A nanobody against a Runella rhodanese-like protein

A proline in a helix, with a leucine and a valine just beyond it, marks this site on a rhodanese-like domain-containing protein from Runella. The structures and binding outcomes described here are all computed, not measured.

Target sequence: MKNSLFLLGFIFGLGACSSGQKAQTIDAKTFQNLIDTLPDEVVVDVRTGPELVGGVIPQAIHMDYNGPDFEKQIAKLDKNKPVLVYCATGGRSASAGELLLEKGFKKVYNLDGGLNGWRAAGYSTAIVAQ

Starting nanobody: QVQLQESGGGLVQAGDSLRLSCAASGRTSGIHLMGWFRQAPGKEREFVAASDSRTYYADSVKGRFTISRNNAKNTVYLQMNSLKPEDTAVYYCVALEPDSDSGAGGRVSSVYWGQGTQVTVSS

This is the structural model for those sequences.
């Protein structure tokens, strides 16, 4: 009983541990190439509302990872379609990517360095001007 | 289209308070975020405060500035207390209208800016 309980307490072998699942982190060039080539991908900006004012990756939709509705918003996405996630620096979007995989999304890609890295690599953003 | 009209700017002394107002008019039903950016001479426009379902503040104004909103009037307010010379800037109202399809998130469809109101804080 002691040895069995000890082994069960330290075994990660139940196959239910999702803490090792990570979205594939890719650079800006690869991220743009997937946007250009995938037929039905969704690009998700997981930043806060005020952060959007300075621009977004074209065609991105907004789902604030730290907002109260994030899980409800991702539940409406088609889990079989690729999801490309980004934030400002890549941290929030890495966490968002982990949650997406936990919820059964098949293909999830995280932008390395976030929008800051995207701009530093010379890729454009869209600002809807008035 | 949405039009934003700021008011309440002026010249004050350090330590004084001011209250900025921004009223939105036109097709306002889609406005989600309203807020304030500011631009000091020779500097880039920087975030100050905003409100959607939550409130947001730049670190430099936390504890001194309070954003509030009257949604029935489509008006956002910025109460600025304990003003400092470094708060001197043109303050711009901003409104953000996602391409709202409620529930699944939406694209950012429009960002609207006001004309700005000058706030000058003398020492």
């Amino acid at each position: 009983m002691k040895n069995s309980l000890f082994l069960l307490g330290f075994i990660f072998g139940l196959g239910a541990c999702s803490s090792g699942q990570k979205a594939q982190t890719i650079d800006a060039k690869t991220f743009q190439n997937l946007i250009d080539t995938l037929p039905d991908e969704v690009v998700v900006d997981v930043r806060t509302g005020p952060e959007l004012v300075g621009g977004v990756i074209p065609q991105a939709i907004h789902m604030d990872y730290n907002g109260p509705d994030f899980e409800k918003q991702i539940a409406k996405l088609d889990k079989n379609k690729p999801v490309l996630v980004y934030c400002a620096t890549g941290g929030r979007s890495a966490s968002a990517g982990e949650l997406l995989l936990e919820k059964g999304f098949k293909k999830v890609y995280n932008l390395d360095g976030g929008l800051n890295g995207w701009r530093a690599a010379g890729y454009s953003t869209a600002i809807v001007a008035q | 289209q949405v039009q934003l009209q700021e008011s309440g700017g002026g010249l004050v002394q350090a330590g004084d308070s001011l209250r900025l107002s921004c009223a939105a008019s036109g097709r306002t039903s889609g406005i989600h975020l309203m807020g304030w950016f500011r631009q000091a001479p020779g500097k880039e426009r920087e975030f100050v405060a905003a409100s959607d379902s939550r409130t947001y503040y730049a670190d430099s104004v936390k504890g001194r500035f309070t954003i509030s909103r009257n949604n029935a009037k489509n008006t956002v307010y910025l109460q600025m207390n304990s003003l400092k010379p470094e708060d001197t800037a043109v303050y711009y109202c901003v409104a953000l209208e996602p391409d709202s399809d409620s529930g699944a998130g939406g694209r950012v469809s429009s960002v609207y800016w006001g004309q700005g109101t000058q706030v000058t804080v003398s020492s």

Numbering runs sequentially along each chain and follows no antibody scheme. At the start, binder L33, F47, A50 and Y56 surround target P50, while binder F37, V94, L96 and W113 cover target V53. Each step mutates the parent sequence, the best design so far.

Step 1. V94Y with G103S, both in CDR3, is predicted to disfavor binding strongly. Binder V94 rests against target V53, and binder G103 skims target K72, Q73 and K76. The variant cannot be placed reliably. Tyrosine may crowd the pocket around the target valine, but either mutation could be responsible.

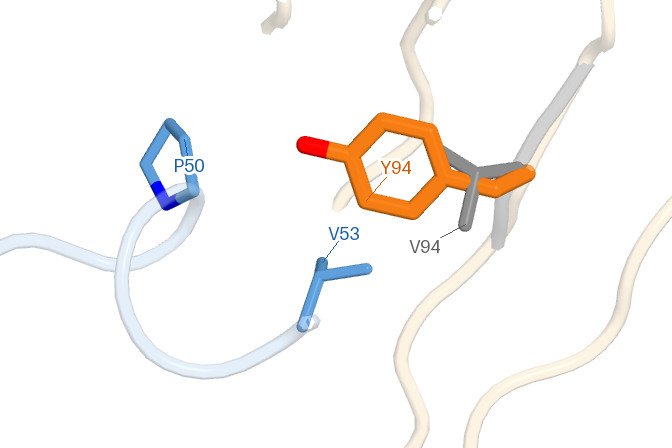
V94Y laid onto the parent's pose near target P50 and V53, with the old side chain gray, the new one orange and target residues blue. Throughout, dashed lines are the polar contacts of just the one model drawn; the discussion ignores those that don't recur across predictions.

Step 2. With R54F in CDR2 and G103P in CDR3, predicted binding suffers greatly. Binder R54 forms a salt bridge with target D64 and a hydrogen bond to the target N66 backbone. Phenylalanine can do neither and lies against target G67 and P68. Binder P103 only brushes target K76, which binder A104 leaves. The lost polar bonds are a likely cost, though proline may also distort the loop.

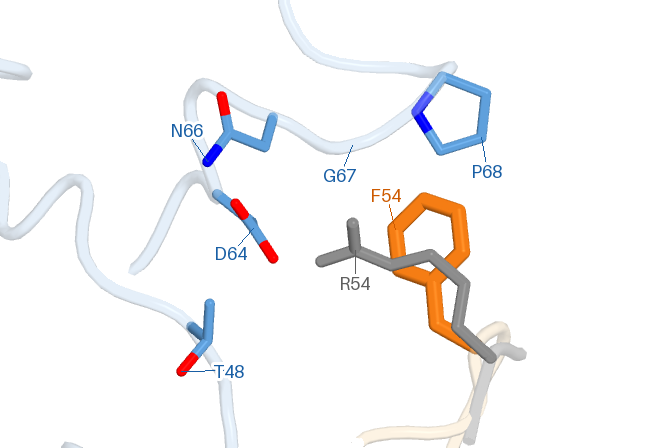
R54F with target D64, N66, G67 and P68.

Step 3. G103Y plus S110Y, in CDR3, is predicted to be about equivalent to the parent sequence, which stays. Binder Y103 remains at the margin of target Q73 and K76, and binder A104 loses target K76. Position 110 trades a hydrogen bond to target Q130 for packing on target V128. Both positions apparently have room for a ring.

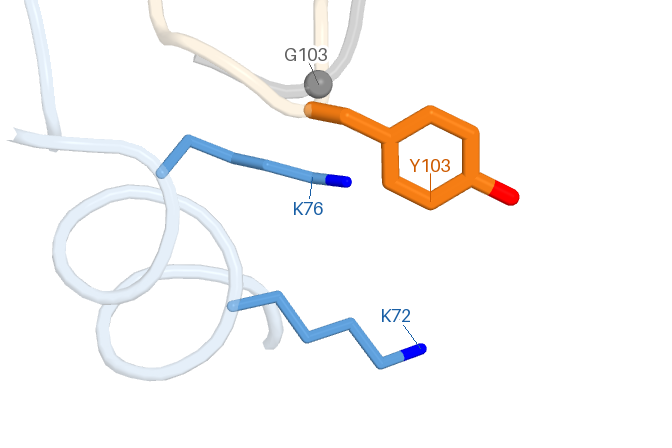
G103Y with target K72 and K76.

Step 4. Y56I in CDR2 with V111F in CDR3 disfavors binding in the model. Binder I56 keeps the tyrosine's contacts with target T48 and P50. Binder F111 reaches target L52, V53 and V128, and its backbone bond shifts from target V128 to A129. Meanwhile, binder V94 loses target V53, binder L96 loses target L52, and binder D52 approaches the like-charged target D64. The ring may displace existing packing more than add to it.

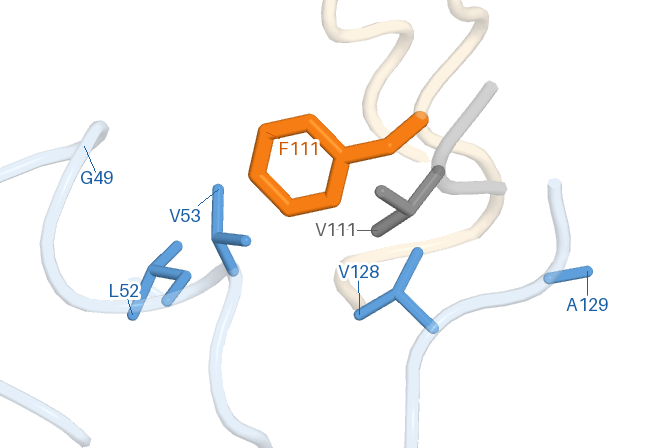
V111F with target L52, V53, V128 and A129.

Step 5. For D52Y in CDR2 and S109N in CDR3, computed binding suffers severely. Binder D52 only grazes target G49, as binder S109 does target V128, yet the variant has no dependable binding mode. Such light contacts do not explain the loss.

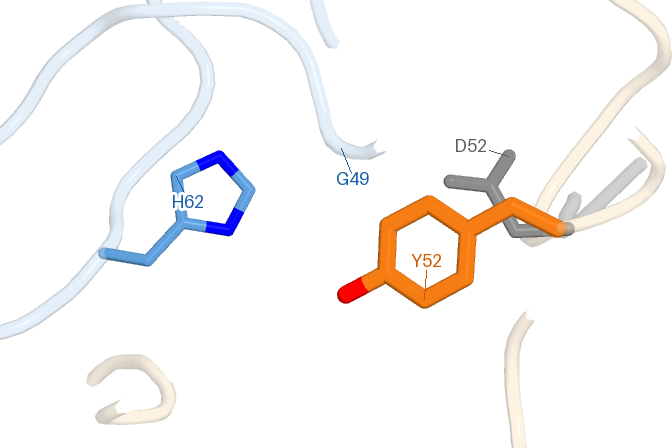
D52Y with target G49 and H62.

Step 6. L33I in CDR1 plus G106L in CDR3, against the parent sequence, is predicted to be far weaker. Binder L33 covers target G49 and P50, and binder G106 bonds backbone to backbone with target H62. The model finds no convincing complex afterward. Earlier branching at 33 or added bulk at 106 could spoil these close fits.

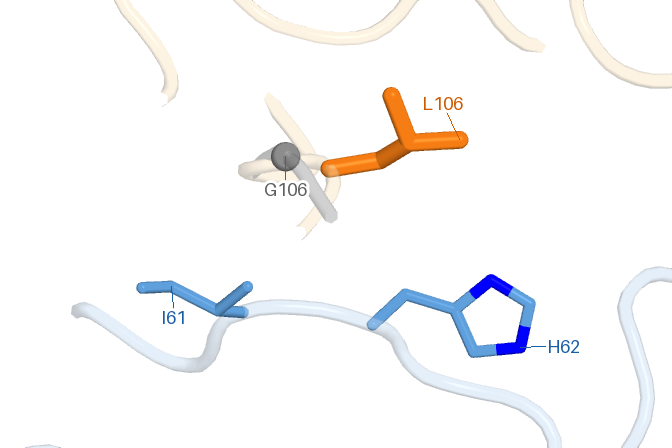
G106L with target I61 and H62.

Step 7. R107S with V111P, in CDR3, is expected to disfavor binding heavily. Binder R107 lightly touches target Q59, A60 and I61, while binder V111 shares a backbone hydrogen bond with target V128. The variant's placement is uncertain. Proline lacks an amide hydrogen and restricts the chain, which could disrupt that pairing, although losing the arginine may also matter.

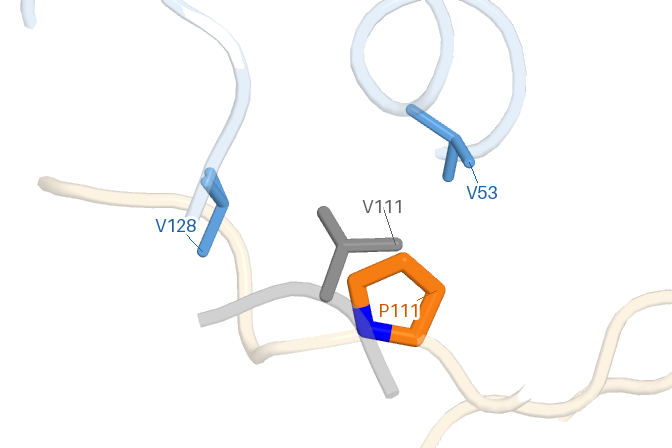
V111P with target V53 and V128.

Step 8. With D101I and G106S in CDR3, predicted binding improves, and this variant becomes the parent sequence. Binder D101 has no lasting target contact, whereas I101 settles against I61 in a target strand. Binder S106 retains the backbone bond to target H62. Binder R107 gains a hydrogen bond to the target Q59 backbone, while binder A104 loosens from target K76. The new hydrophobic contact is a plausible benefit, but neither mutation is tested alone.

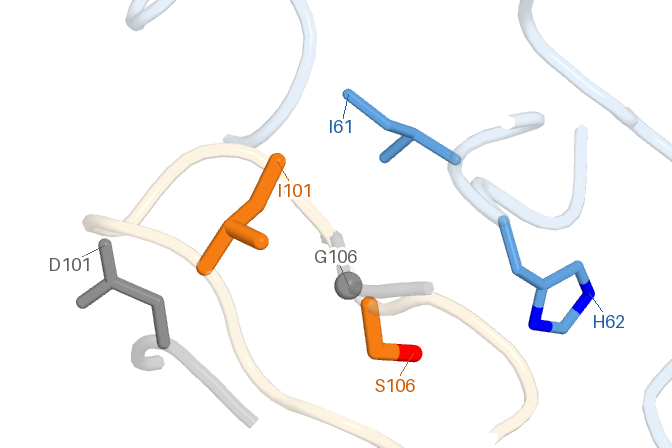
G106S and D101I with target I61 and H62.

Step 9. R54L in CDR2 plus R107L in CDR3 is modelled as weaker than the new parent sequence. Binder L54 cannot form the salt bridge to target D64. Binder L107 still lies against target I61 but gives up the hydrogen bond to target Q59, and binder V108 loses target L52. As in step 2, nonpolar bulk seems a poor substitute for arginine's polar bonds.

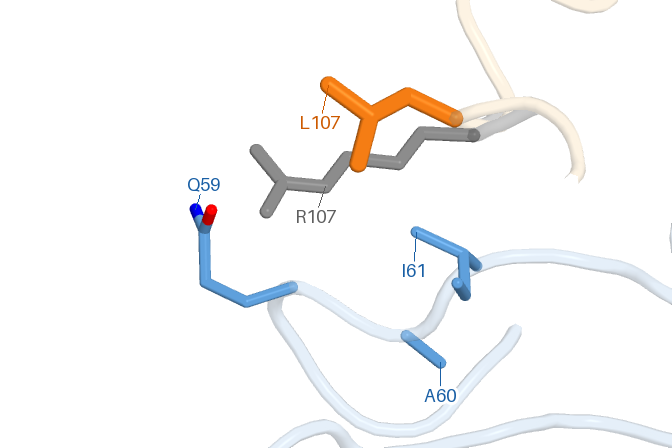
R107L with target Q59, A60 and I61.

Step 10. V94L with Y112L, in CDR3, is predicted to disfavor binding. Binder L94 hardly reaches target V53, which valine packs against. Binder L112 sits closer to target Q130 than tyrosine does, and binder V111 gains target I127. These peripheral gains may not make up for a poorer fit at the center.

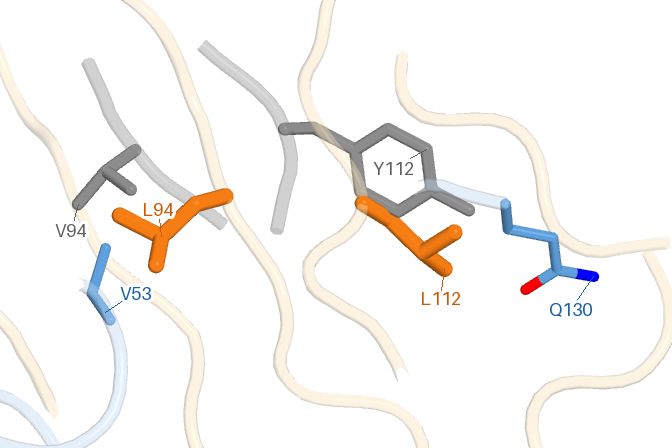
V94L and Y112L with target V53 and Q130.

Step 11. With S110G alone, in CDR3, computed binding is essentially unaffected, and the parent sequence is kept. Serine and glycine both merely brush target V128, so the hydroxyl appears dispensable in this background.

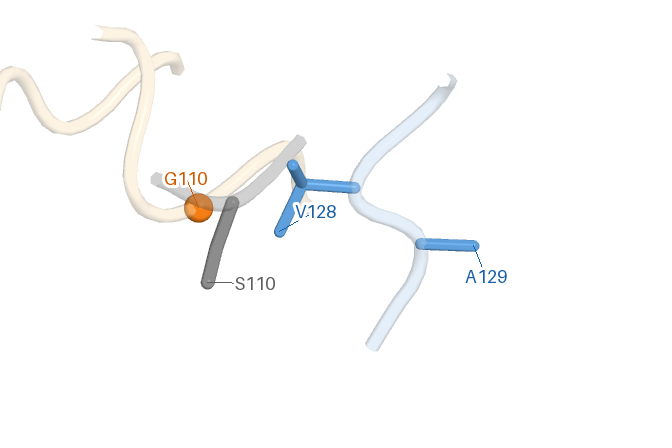
S110G with target V128 and A129.

Step 12. V94I plus A104D, in CDR3, is predicted to be far weaker than the parent sequence. Binder V94 meets target V53, and binder A104 lies loosely beside target M63, Q73, K76 and L77. No trustworthy pose emerges. Isoleucine may overfill its space, or aspartate may be unwelcome beside the target's methionine and leucine.

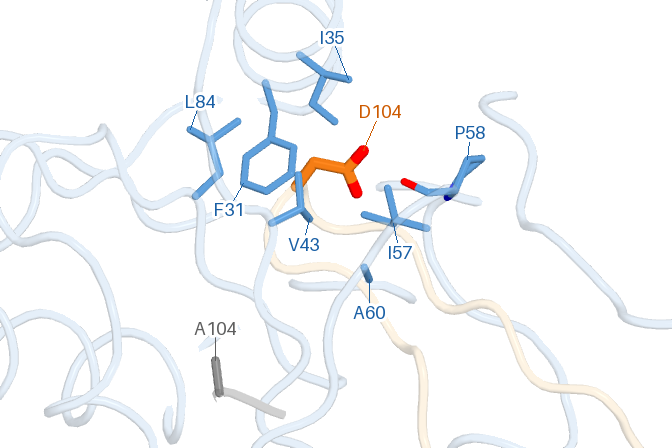
A104D laid onto the parent's pose, with target residues including F31, I35, I57 and P58.

Step 13. G103S with S106N, in CDR3, sharply disfavors binding in the model. The backbones of binder G103 and S106 hydrogen-bond to target K76 and H62, respectively, and the variant cannot be positioned with confidence. Tyrosine is tolerated at 103 in step 3, so size there is an unlikely explanation. Position 106 may need a small residue, consistent with step 6.

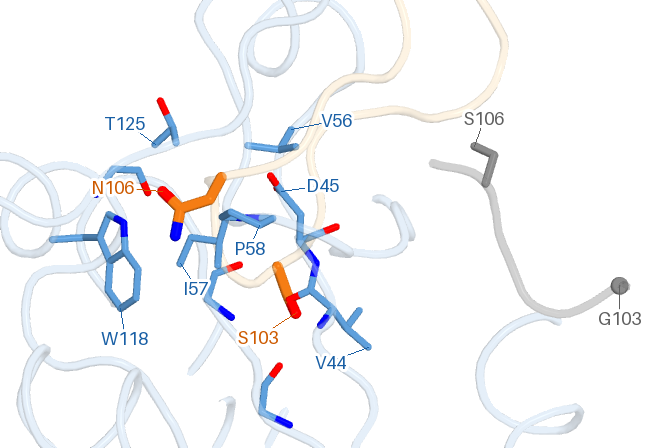
S106N and G103S laid onto the parent's pose, with target residues including V56, I57, P58 and Y86.

Step 14. For A104P and S110D in CDR3, predicted binding suffers. Binder P104 makes firmer contact with target M63 and L77 than alanine does, while binder D110 stays at the fringe of target V128. The contacts do not account for the decline; loop stiffening or the added charge might.

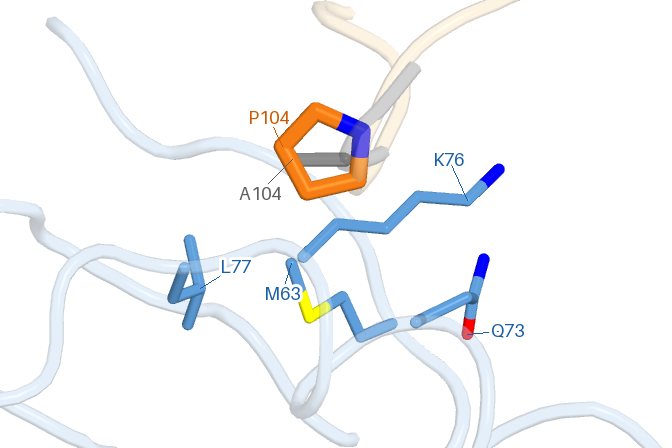
A104P with target M63, Q73, K76 and L77.

Step 15. D99L plus S110G, in CDR3, is predicted to be stronger than the parent sequence and replaces it. Neither aspartate nor leucine at binder position 99 touches the target consistently, and binder G110 still only skims target V128. Since S110G alone is neutral in step 11, D99L probably supplies the gain, perhaps through loop shape or reduced negative charge.

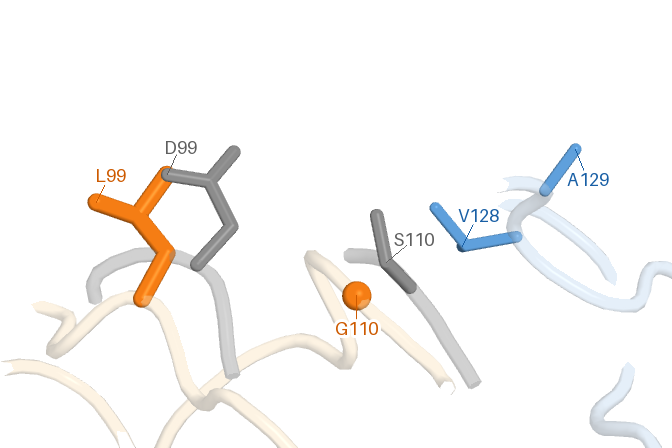
S110G and D99L with target V128 and A129.

Step 16. P98L in CDR3 is predicted to favor binding and is carried forward. Neither residue holds a steady contact with the target, but target V53 gains binder V111 as a partner and loses binder L96. Removing proline may let the loop settle differently over the helix.

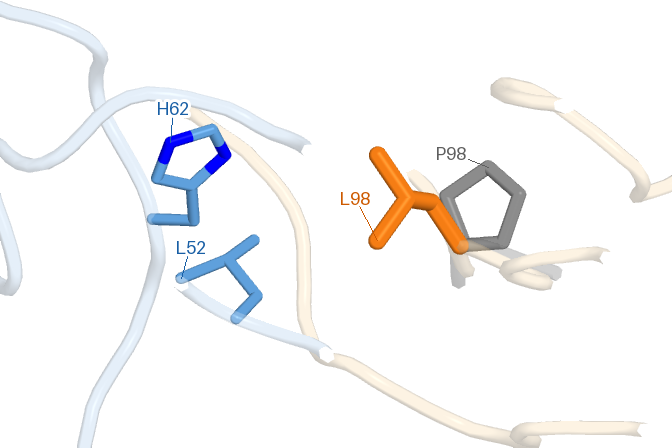
P98L with target L52 and H62.

The best design is that of step 16, carrying P98L, D99L, D101I, G106S and S110G. Its modelled interface is confident, and its predicted binding is far better than that of the start.

Final nanobody: QVQLQESGGGLVQAGDSLRLSCAASGRTSGIHLMGWFRQAPGKEREFVAASDSRTYYADSVKGRFTISRNNAKNTVYLQMNSLKPEDTAVYYCVALELLSISGAGSRVSGVYWGQGTQVTVSS

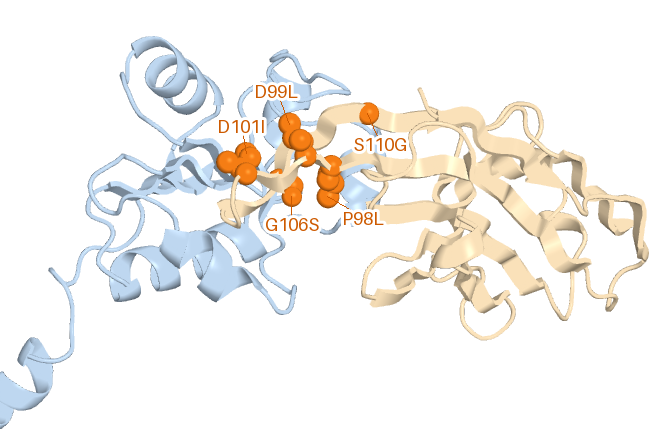
The final complex, with the target pale blue, the binder pale orange and side chains that differ from the start as orange spheres.

The predictions favor a close hydrophobic fit over the target helix. Binder L33, F47, A50 and Y56 enclose target P50; binder L96 and V108 meet target L52; and binder F37, V94, V111 and W113 cover target V53. Around this core, they favor arginine at binder 54 for target D64 and N66, a small residue at 106 for backbone pairing with target H62, and arginine at 107, which ends up against target I61 and Q130. Leucine at 98 and 99 and isoleucine at 101 are favored despite making no firm contact in the final model, while 110 accepts glycine.

The changes to avoid are larger residues at binder 94 or 106, phenylalanine or proline at 111, loss of either arginine, and new aspartates at 104 or 110. Each appears only in paired mutations, so these cautions are inferences from the predictions.